Client: How does a nanobody grip a site that mixes exposed hydrophobic side chains, scattered charges and loop backbone in need of hydrogen-bond partners? My target is the molybdopterin synthase sulfur carrier subunit.

The target sequence is: MKIELKFFASVREALGVASETVTVPDGVATVGDVRAWLRARGGAWADTLAEGRALRMACNHTMTDAGTRITEGCEVAFFPPVTGG

The starting nanobody is: QVQLVESGGGLVQTGDSLRLSCAASGRTFSISFMGWFRQAPGKERELVAAIIVADDWPYYADFAKGRFTISRDNAKNMLYLRMSSLKPEDTAVYYCAATTSDDGFQDGSEDNYWGQGTQVTVSS

Backbone model:
């Protein structure tokens, strides 16, 4: 399954990557699985995407959570928290 | 220092559309995130939609998906929220917000700027 990854603001700064097209492994089904899969790259990825880090996630421009399922060609974005939540 | 002034609120009926406007002034070049929040009586203020300014990249709360559109006119320093298919649950004071922080909107941050709000009331 191919998806588009986007990284914004201080997340982009920390990773040094604004976007990336990836083919995720068959075990990766949710936004949370994508985050964990990227964390496994180590280094800045492990630090920035750490499970305890307050980050916002979106799928196709809608804020979402770790349980949301990904689909072929979807856009998954990671960016800093937004207050009010 | 950033100043934000909302307009366009009012009383509408279920199913109606409404467009909110926000005029930004001051040090607008410093704005990193800009967006709309809402607060209904007895509830906490919640994000409706925002734009990451450097990337012109919008994002939405789940309840806004498919019904609301955020847009920005950079040349005029205007932010808009077009709301369609309005429901009584959308009744709230809507606030334009901006932050100069690259770490987004952080609670209590002096980098956050808020308008005074515009009331939207959706009758059944």
């Amino acid at each position: 399954m191919k998806i588009e990854l986007k990284f914004f603001a201080s997340v982009r700064e920390a990773l040094g990557v604004a976007s990336e097209t990836v083919t995720v492994p068959d075990g990766v089904a949710t936004v949370g699985d994508v985050r964990a899969w990227l964390r496994a790259r180590g280094g800045a990825w492990a630090d920035t995407l750490a499970e305890g880090r307050a980050l916002r996630m979106a799928c196709n421009h809608t804020m979402t959570d770790a349980g949301t399922r990904i689909t072929e060609g979807c856009e998954v974005a990671f960016f800093p928290p937004v207050t009010g939540g | 220092q950033v100043q934000l002034v909302e307009s366009g609120g009012g009383l509408v009926q279920t199913g109606d559309s409404l467009r909110l406007s926000c005029a930004a002034s001051g040090r607008t070049f410093s704005i990193s995130f800009m967006g709309w929040f809402r607060q209904a009586p007895g509830k906490e203020r919640e994000l409706v939609a925002a734009i990451i300014v450097a990337d012109d990249w919008p994002y939405y709360a789940d309840f806004a998906k498919g019904r609301f559109t955020i847009s920005r006119d950079n040349a005029k320093n205007m932010l808009y929220l077009r709301m369609s298919s309005l429901k009584p649950e959308d009744t709230a004071v809507y606030y334009c917000a901006a932050t100069t922080s690259d770490d987004g909107f952080q609670d209590g941050s002096e980098d956050n700027y808020w308008g005074q709000g515009t009331q939207v009331t959706v009758s059944s």

Consultant: It has to cover the greasy surface without stranding polar groups away from water. Here the binder's CDR2 lies over the target's strand residues F8 and F79, while CDR3 reaches target S10 and the tail around V82. Numbering is sequential along each chain and follows no antibody scheme. All the structures and binding effects here are computed, and none is measured. Each mutant is compared with the baseline, the best design so far.

Client: Can you tell me whether W57→T with D107→H improves or worsens binding?

Consultant: It greatly worsens predicted binding. Binder W57, in CDR2, rests against target F8, H61, A77 and F79 and hydrogen-bonds to E75, whereas D107 in CDR3 only grazes target T83. The mutant has no reliable bound structure. Losing the tryptophan is the likelier cause, but this pair cannot prove it.

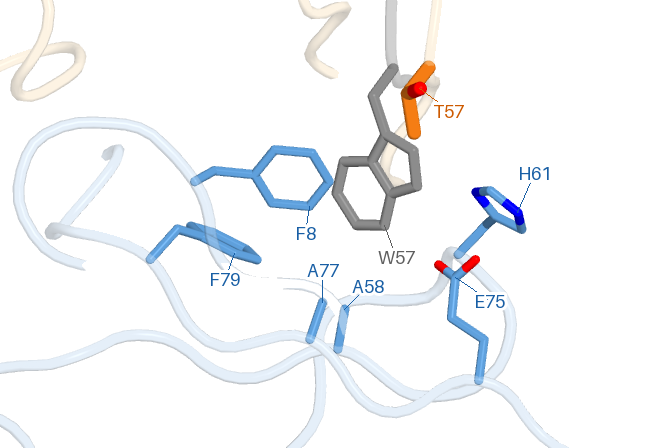
W57→T near target F8, H61, E75 and F79, with the old side chain gray, the new one orange and target residues blue. Only one of the repeated predictions is pictured each time, with dashes for its possible hydrogen bonds; the text follows the consensus of the predictions, so the two can differ.

Client: Evaluate the effect of G104→W on affinity.

Consultant: Predicted affinity decreases sharply. This CDR3 glycine just brushes target P80 and P81. Tryptophan reaches target A9, but binder F33 loses its contacts with A9 and P80, and binder D102 also leaves A9. The bulky ring seems to displace existing packing.

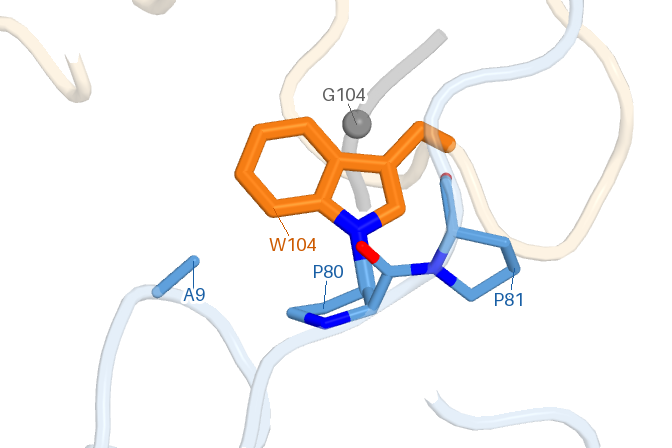
G104→W beside target A9, P80 and P81.

Client: Before I order W57→Y with D102→S, does that hurt binding?

Consultant: Yes, modelled binding suffers badly. Tyrosine keeps the hydrogen bond to target E75 but no longer reaches F79. Binder D102, in CDR3, sits against target A9 and S10 and makes several hydrogen bonds with S10. Serine retains only the one between the backbones, so two parts of the interface thin out together.

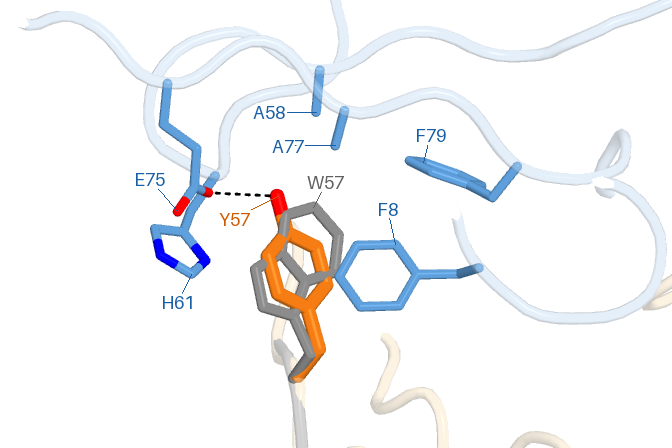
W57→Y among target F8, H61, E75, A77 and F79.

Client: Hypothetically, would W57→Y with D102→G make binding worse or better?

Consultant: Much worse, by prediction. Tyrosine again misses target F79, and glycine keeps only the backbone pairing with target S10. A new hydrogen bond from binder D107 to the backbone of target G85 apparently cannot compensate.

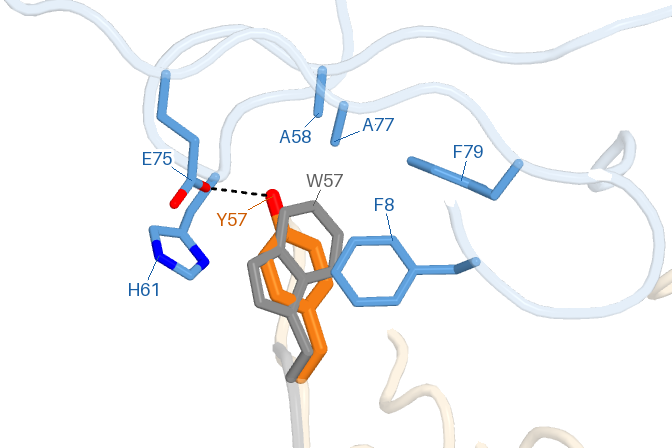
W57→Y with target F8, A58, H61 and F79.

Client: Say we engineer in D102→F and D103→F. Gain, loss, or no real change?

Consultant: A large predicted loss. Both CDR3 aspartates hydrogen-bond to target S10. The phenylalanines lie against that serine, but only the backbone pairing from binder position 102 survives of those bonds. S10 sits at the start of a helix, where exposed amides often welcome an acceptor, so greasy contact is probably a poor substitute.

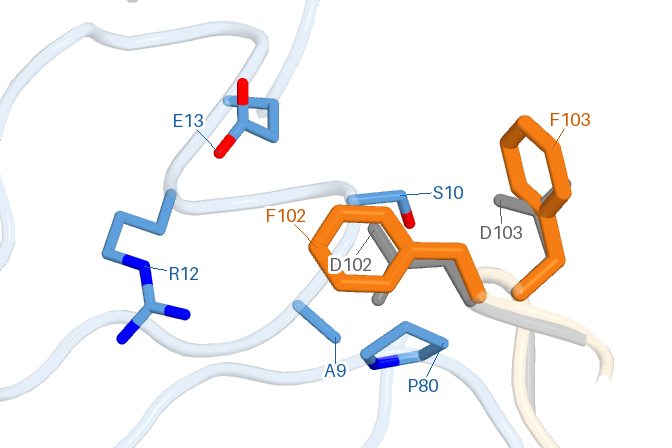
D102→F and D103→F near target A9, S10, R12 and E13.

Client: Does W57→Y with D107→A improve or worsen binding?

Consultant: It worsens it in the model. Tyrosine holds target F8, H61 and E75 but gives up A77 and F79. Along the target's tail, the backbones of binder A107 and F105 gain bonds to T83, binder G108 pairs with G85, and binder W114 meets G84. Those additions do not appear to repay the loss.

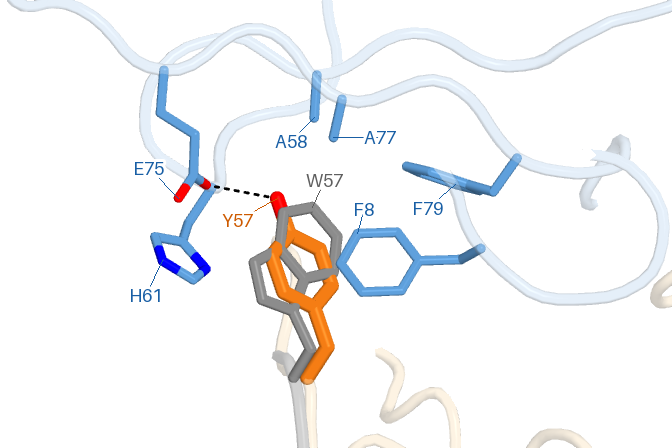
W57→Y alongside target F8, H61, A77 and F79.

Client: What is the effect of W57→L on affinity?

Consultant: Computed affinity decreases steeply, and the mutant finds no dependable placement. Leucine is hydrophobic, but it lacks both the broad ring that spans target F8, H61, A77 and F79 and a donor for E75. This single edit suggests that greasiness alone is insufficient here.

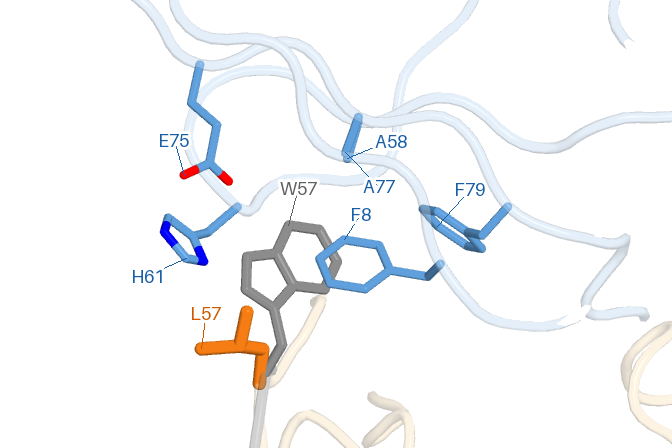
W57→L near target F8, H61, E75 and F79.

Client: Before W57→Y goes on the order sheet by itself, does it hurt binding?

Consultant: Yes, predicted binding suffers, though less than with leucine. Tyrosine preserves the contacts with target F8, H61, A77 and E75 but loses F79, while binder F105 and D107 add backbone bonds to target T83. It looks like a partial stand-in for tryptophan. The larger drops when D102→S or D102→G accompanies it imply that those edits carry their own cost.

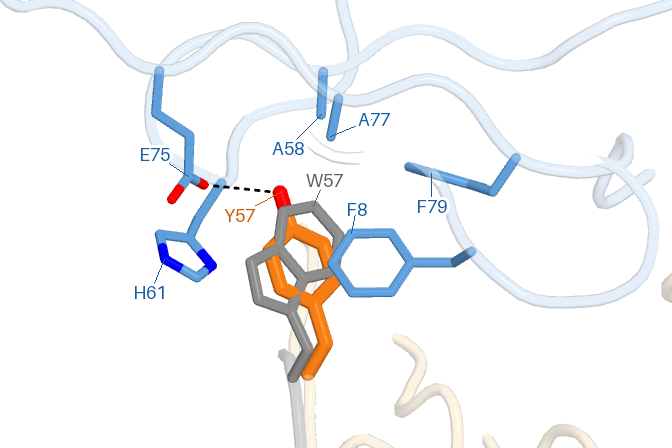
W57→Y surrounded by target F8, H61, E75, A77 and F79.

Client: Would W57→N make this binder worse or better?

Consultant: Far worse, as computed, with no trustworthy complex to inspect. Asparagine could in principle donate a hydrogen bond to target E75, but it cannot cover the patch around F8 and F79. I infer that the position needs a large flat surface.

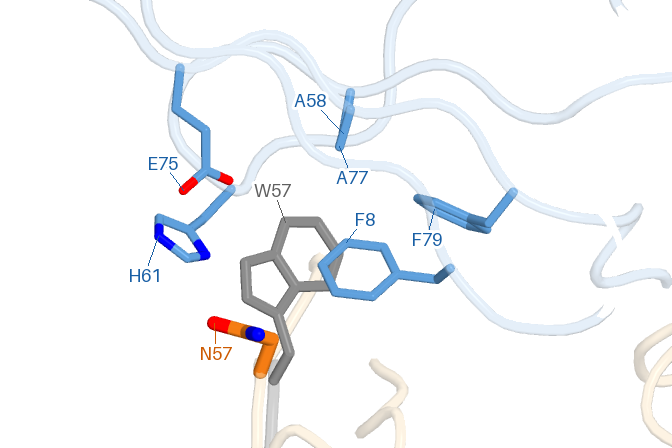
W57→N beside target F8, H61, E75 and F79.

Client: Say we introduce Y59→R. Gain, loss, or no real change?

Consultant: A heavy predicted loss. Binder Y59, in CDR2, leans on target M63, F79 and V82, all nonpolar. The arginine mutant has no convincing bound arrangement, so the explanation is tentative, but a charge would be costly to bury among those neighbours.

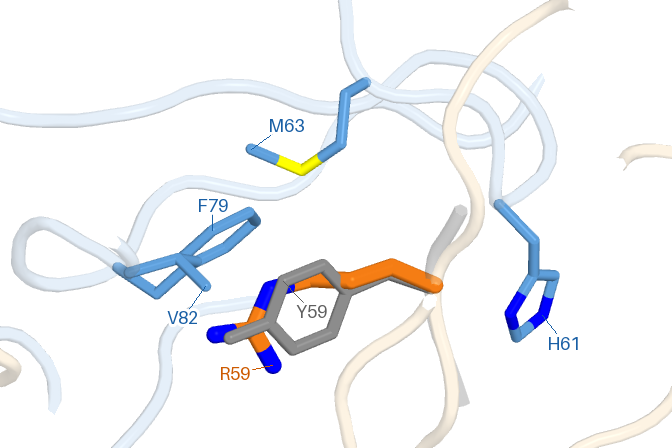
Y59→R near target H61, M63, F79 and V82.

Client: Can you tell me whether D103→N with F105→L improves or worsens binding?

Consultant: It improves predicted binding, and both edits enter the baseline. Asparagine keeps the hydrogen bond to target S10. Leucine, also in CDR3, keeps the packing against target V82 and the backbone pairing with P81 and T83, and adds another backbone bond to T83. Binder D107 also bonds to T83, binder Y59 reaches target H61, and binder F33 replaces L47 against V82. The loop may fit the tail more comfortably, though this mutant cannot say which edit is responsible.

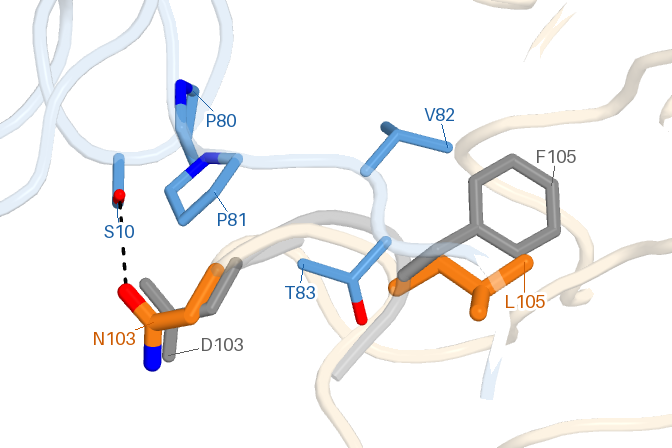
F105→L and D103→N with target S10, P81, V82 and T83.

Client: Evaluate the effect of L105→F on that baseline.

Consultant: Expected affinity decreases. Because N103 stays, this reversal isolates leucine as a contributor. The direct contacts with target P81, V82 and T83 are unchanged and do not explain why. Elsewhere the changes are mixed: binder L47 and Y59 regain V82, while binder R45 loses a bond to the backbone of target G84 and Y59 leaves target H61. Leucine stays.

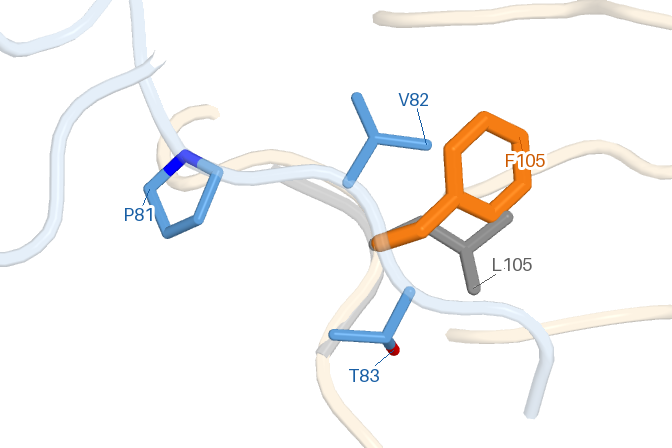
L105→F beside target P81, V82 and T83.

Client: Before I order D55→M with D102→L, does that hurt binding?

Consultant: Yes, severely in the prediction, which yields no credible complex. Binder D55, in CDR2, touches target F8 and forms a salt bridge with R12, while binder D102 bonds to target S10. Hydrophobic side chains can supply neither polar interaction. That may explain the drop, though the blame cannot be divided.

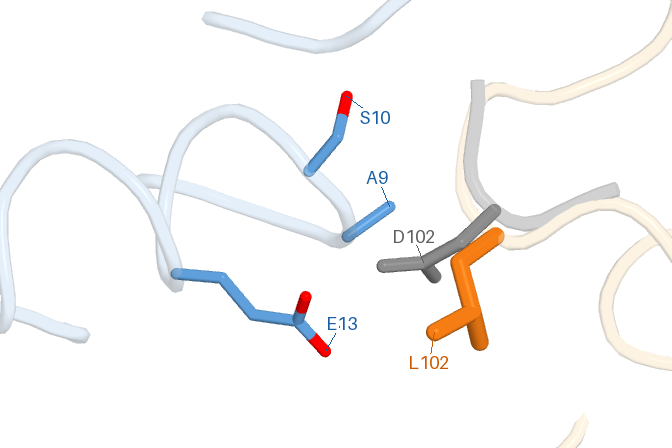
D102→L near target A9, S10 and E13, with the mutant laid onto the earlier design's pose.

Client: Hypothetically, would Y59→E make binding worse or better?

Consultant: Much worse in the model, again without a reliable placement. In this baseline the tyrosine contacts target H61, M63 and F79. Since arginine also fares badly, the trouble is plausibly a charge of either sign against this largely nonpolar patch.

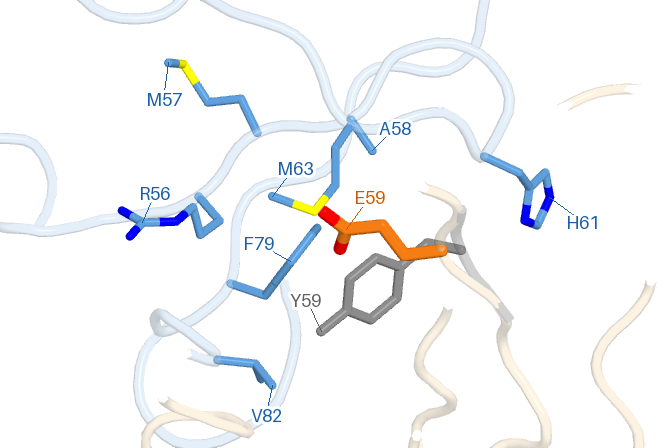
Y59→E near target H61, M63, F79 and V82, with the mutant laid onto the earlier design's pose.

Client: Say we engineer in I52→F. Gain, loss, or no real change?

Consultant: No real change is predicted. This CDR2 isoleucine sits on target F8 and F79, and phenylalanine adds A9. However, binder F33 loses target A9 and P80, and binder L47 loses target M63. The larger residue seems merely to redistribute the packing, and the baseline keeps I52.

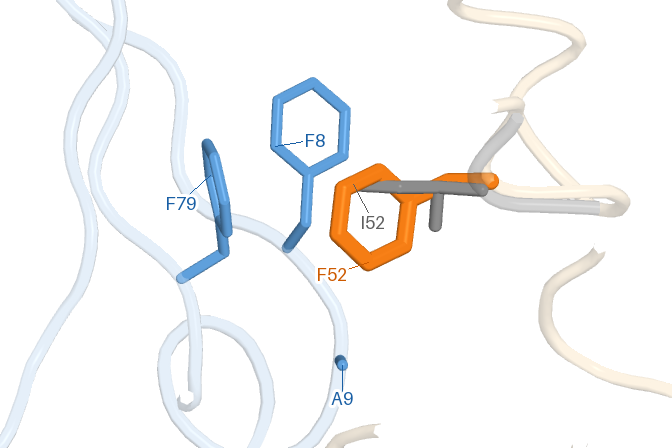
I52→F against target F8, A9 and F79.

Client: Does D55→E with W57→H improve or worsen binding?

Consultant: It worsens computed binding by a wide margin. Glutamate retains target F8 and the salt bridge with R12. Histidine touches target F8 and H61 but loses A77, F79 and the bond to E75, although binder L47 and Y59 pick up some packing. The smaller ring is the natural suspect, but neither edit is isolated.

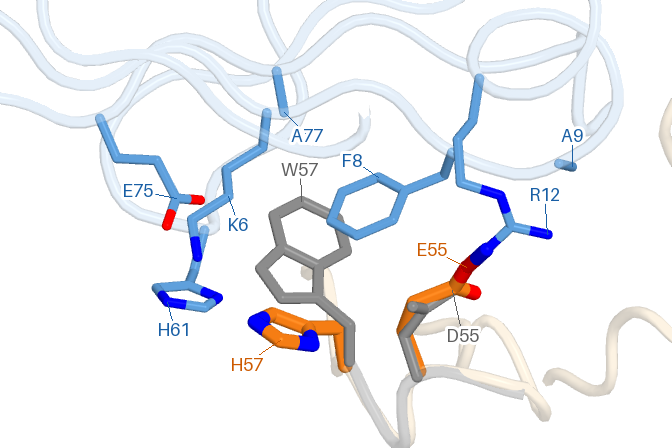
W57→H and D55→E among target F8, R12, H61, E75 and A77.

Client: Evaluate the effect of Y59→S on affinity.

Consultant: Predicted affinity increases, and S59 joins the baseline. Serine keeps target M63 while giving up H61 and F79. Around it, binder P58 settles against H61, binder L47 regains target V82, and binder K65 trades packing on target T62 for a bond to the backbone of N60. The ring is evidently dispensable. A small, neutral residue may let its neighbours seat better without the charge that arginine or glutamate brings.

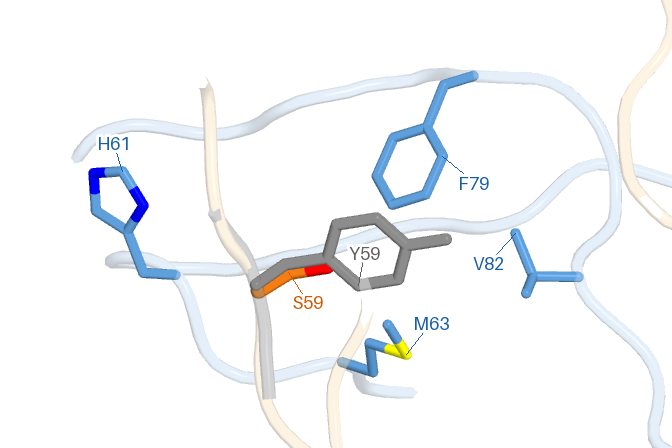
Y59→S near target H61, M63, F79 and V82.

Client: Before I put G104→I on the order sheet, does it hurt binding?

Consultant: Yes, modelled binding suffers greatly. Glycine skims target P80 and P81, whereas isoleucine makes no consistent contact. Binder T99 gains a bond to target V82, but binder D102 loses its backbone pairing with target S10, and binder F37 and P58 lose packing on target G84 and H61, respectively. Together with the tryptophan result, this suggests that the loop needs glycine's small size or backbone freedom.

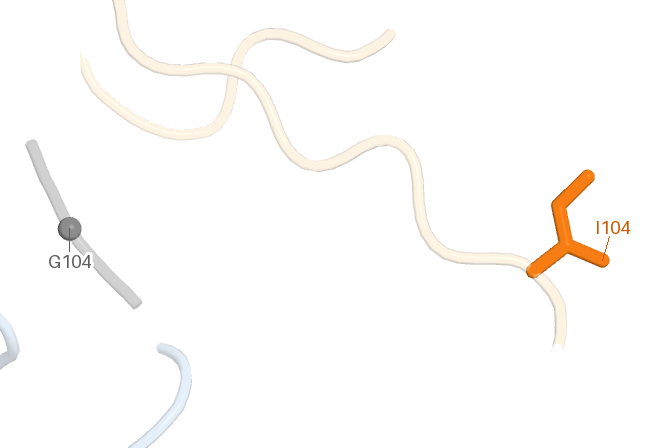
G104→I with the old binder laid onto the new pose and no target residue close enough to be drawn.

Client: Would L105→Y make this binder worse or better?

Consultant: Worse, by prediction. Tyrosine keeps the backbone pairing with target P81 but leaves V82 and rests on T83 without hydrogen-bonding to it. Binder D107 also loses its bonds to T83, and binder D102 ends up near the like charge of target E13. As phenylalanine also trails leucine, an aromatic ring may simply fit this spot less well.

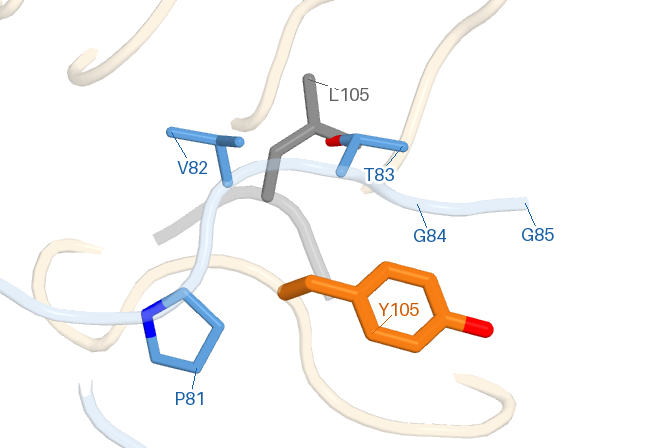
L105→Y along target P81, V82, T83, G84 and G85.

Client: Which design comes out best overall?

Consultant: The one carrying Y59→S, D103→N and F105→L. It is predicted to bind better than the starting nanobody, and its interface is modelled with confidence.

Its sequence is: QVQLVESGGGLVQTGDSLRLSCAASGRTFSISFMGWFRQAPGKERELVAAIIVADDWPSYADFAKGRFTISRDNAKNMLYLRMSSLKPEDTAVYYCAATTSDNGLQDGSEDNYWGQGTQVTVSS

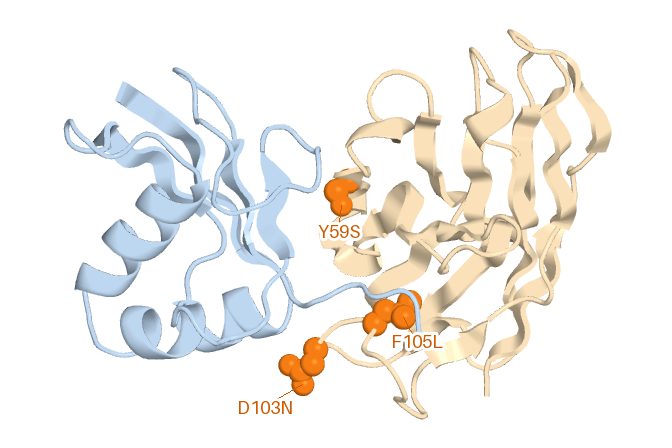
The whole final complex, with the target pale blue, the binder pale orange and the side chains that differ from the start as orange spheres.

Client: So what does this target want from a binder?

Consultant: On the strand face, the predictions favor tryptophan at binder position 57, covering target F8, H61, A77 and F79 while bonding to E75. Nearby, position 52 accepts isoleucine or phenylalanine, an acidic residue at 55 pairs with target R12, and position 59 does best with a small, neutral serine.

In CDR3 they favor aspartate at 102 and a polar partner such as asparagine at 103 for target S10, glycine at 104, and leucine at 105, which lies against target V82 while its backbone pairs with the tail.

They argue against shrinking W57, placing a charge at 59, stripping the polar side chain from 102, adding bulk at 104 or putting an aromatic ring at 105. Extra hydrophobic surface is not expected to help where it displaces existing packing or hydrogen bonds.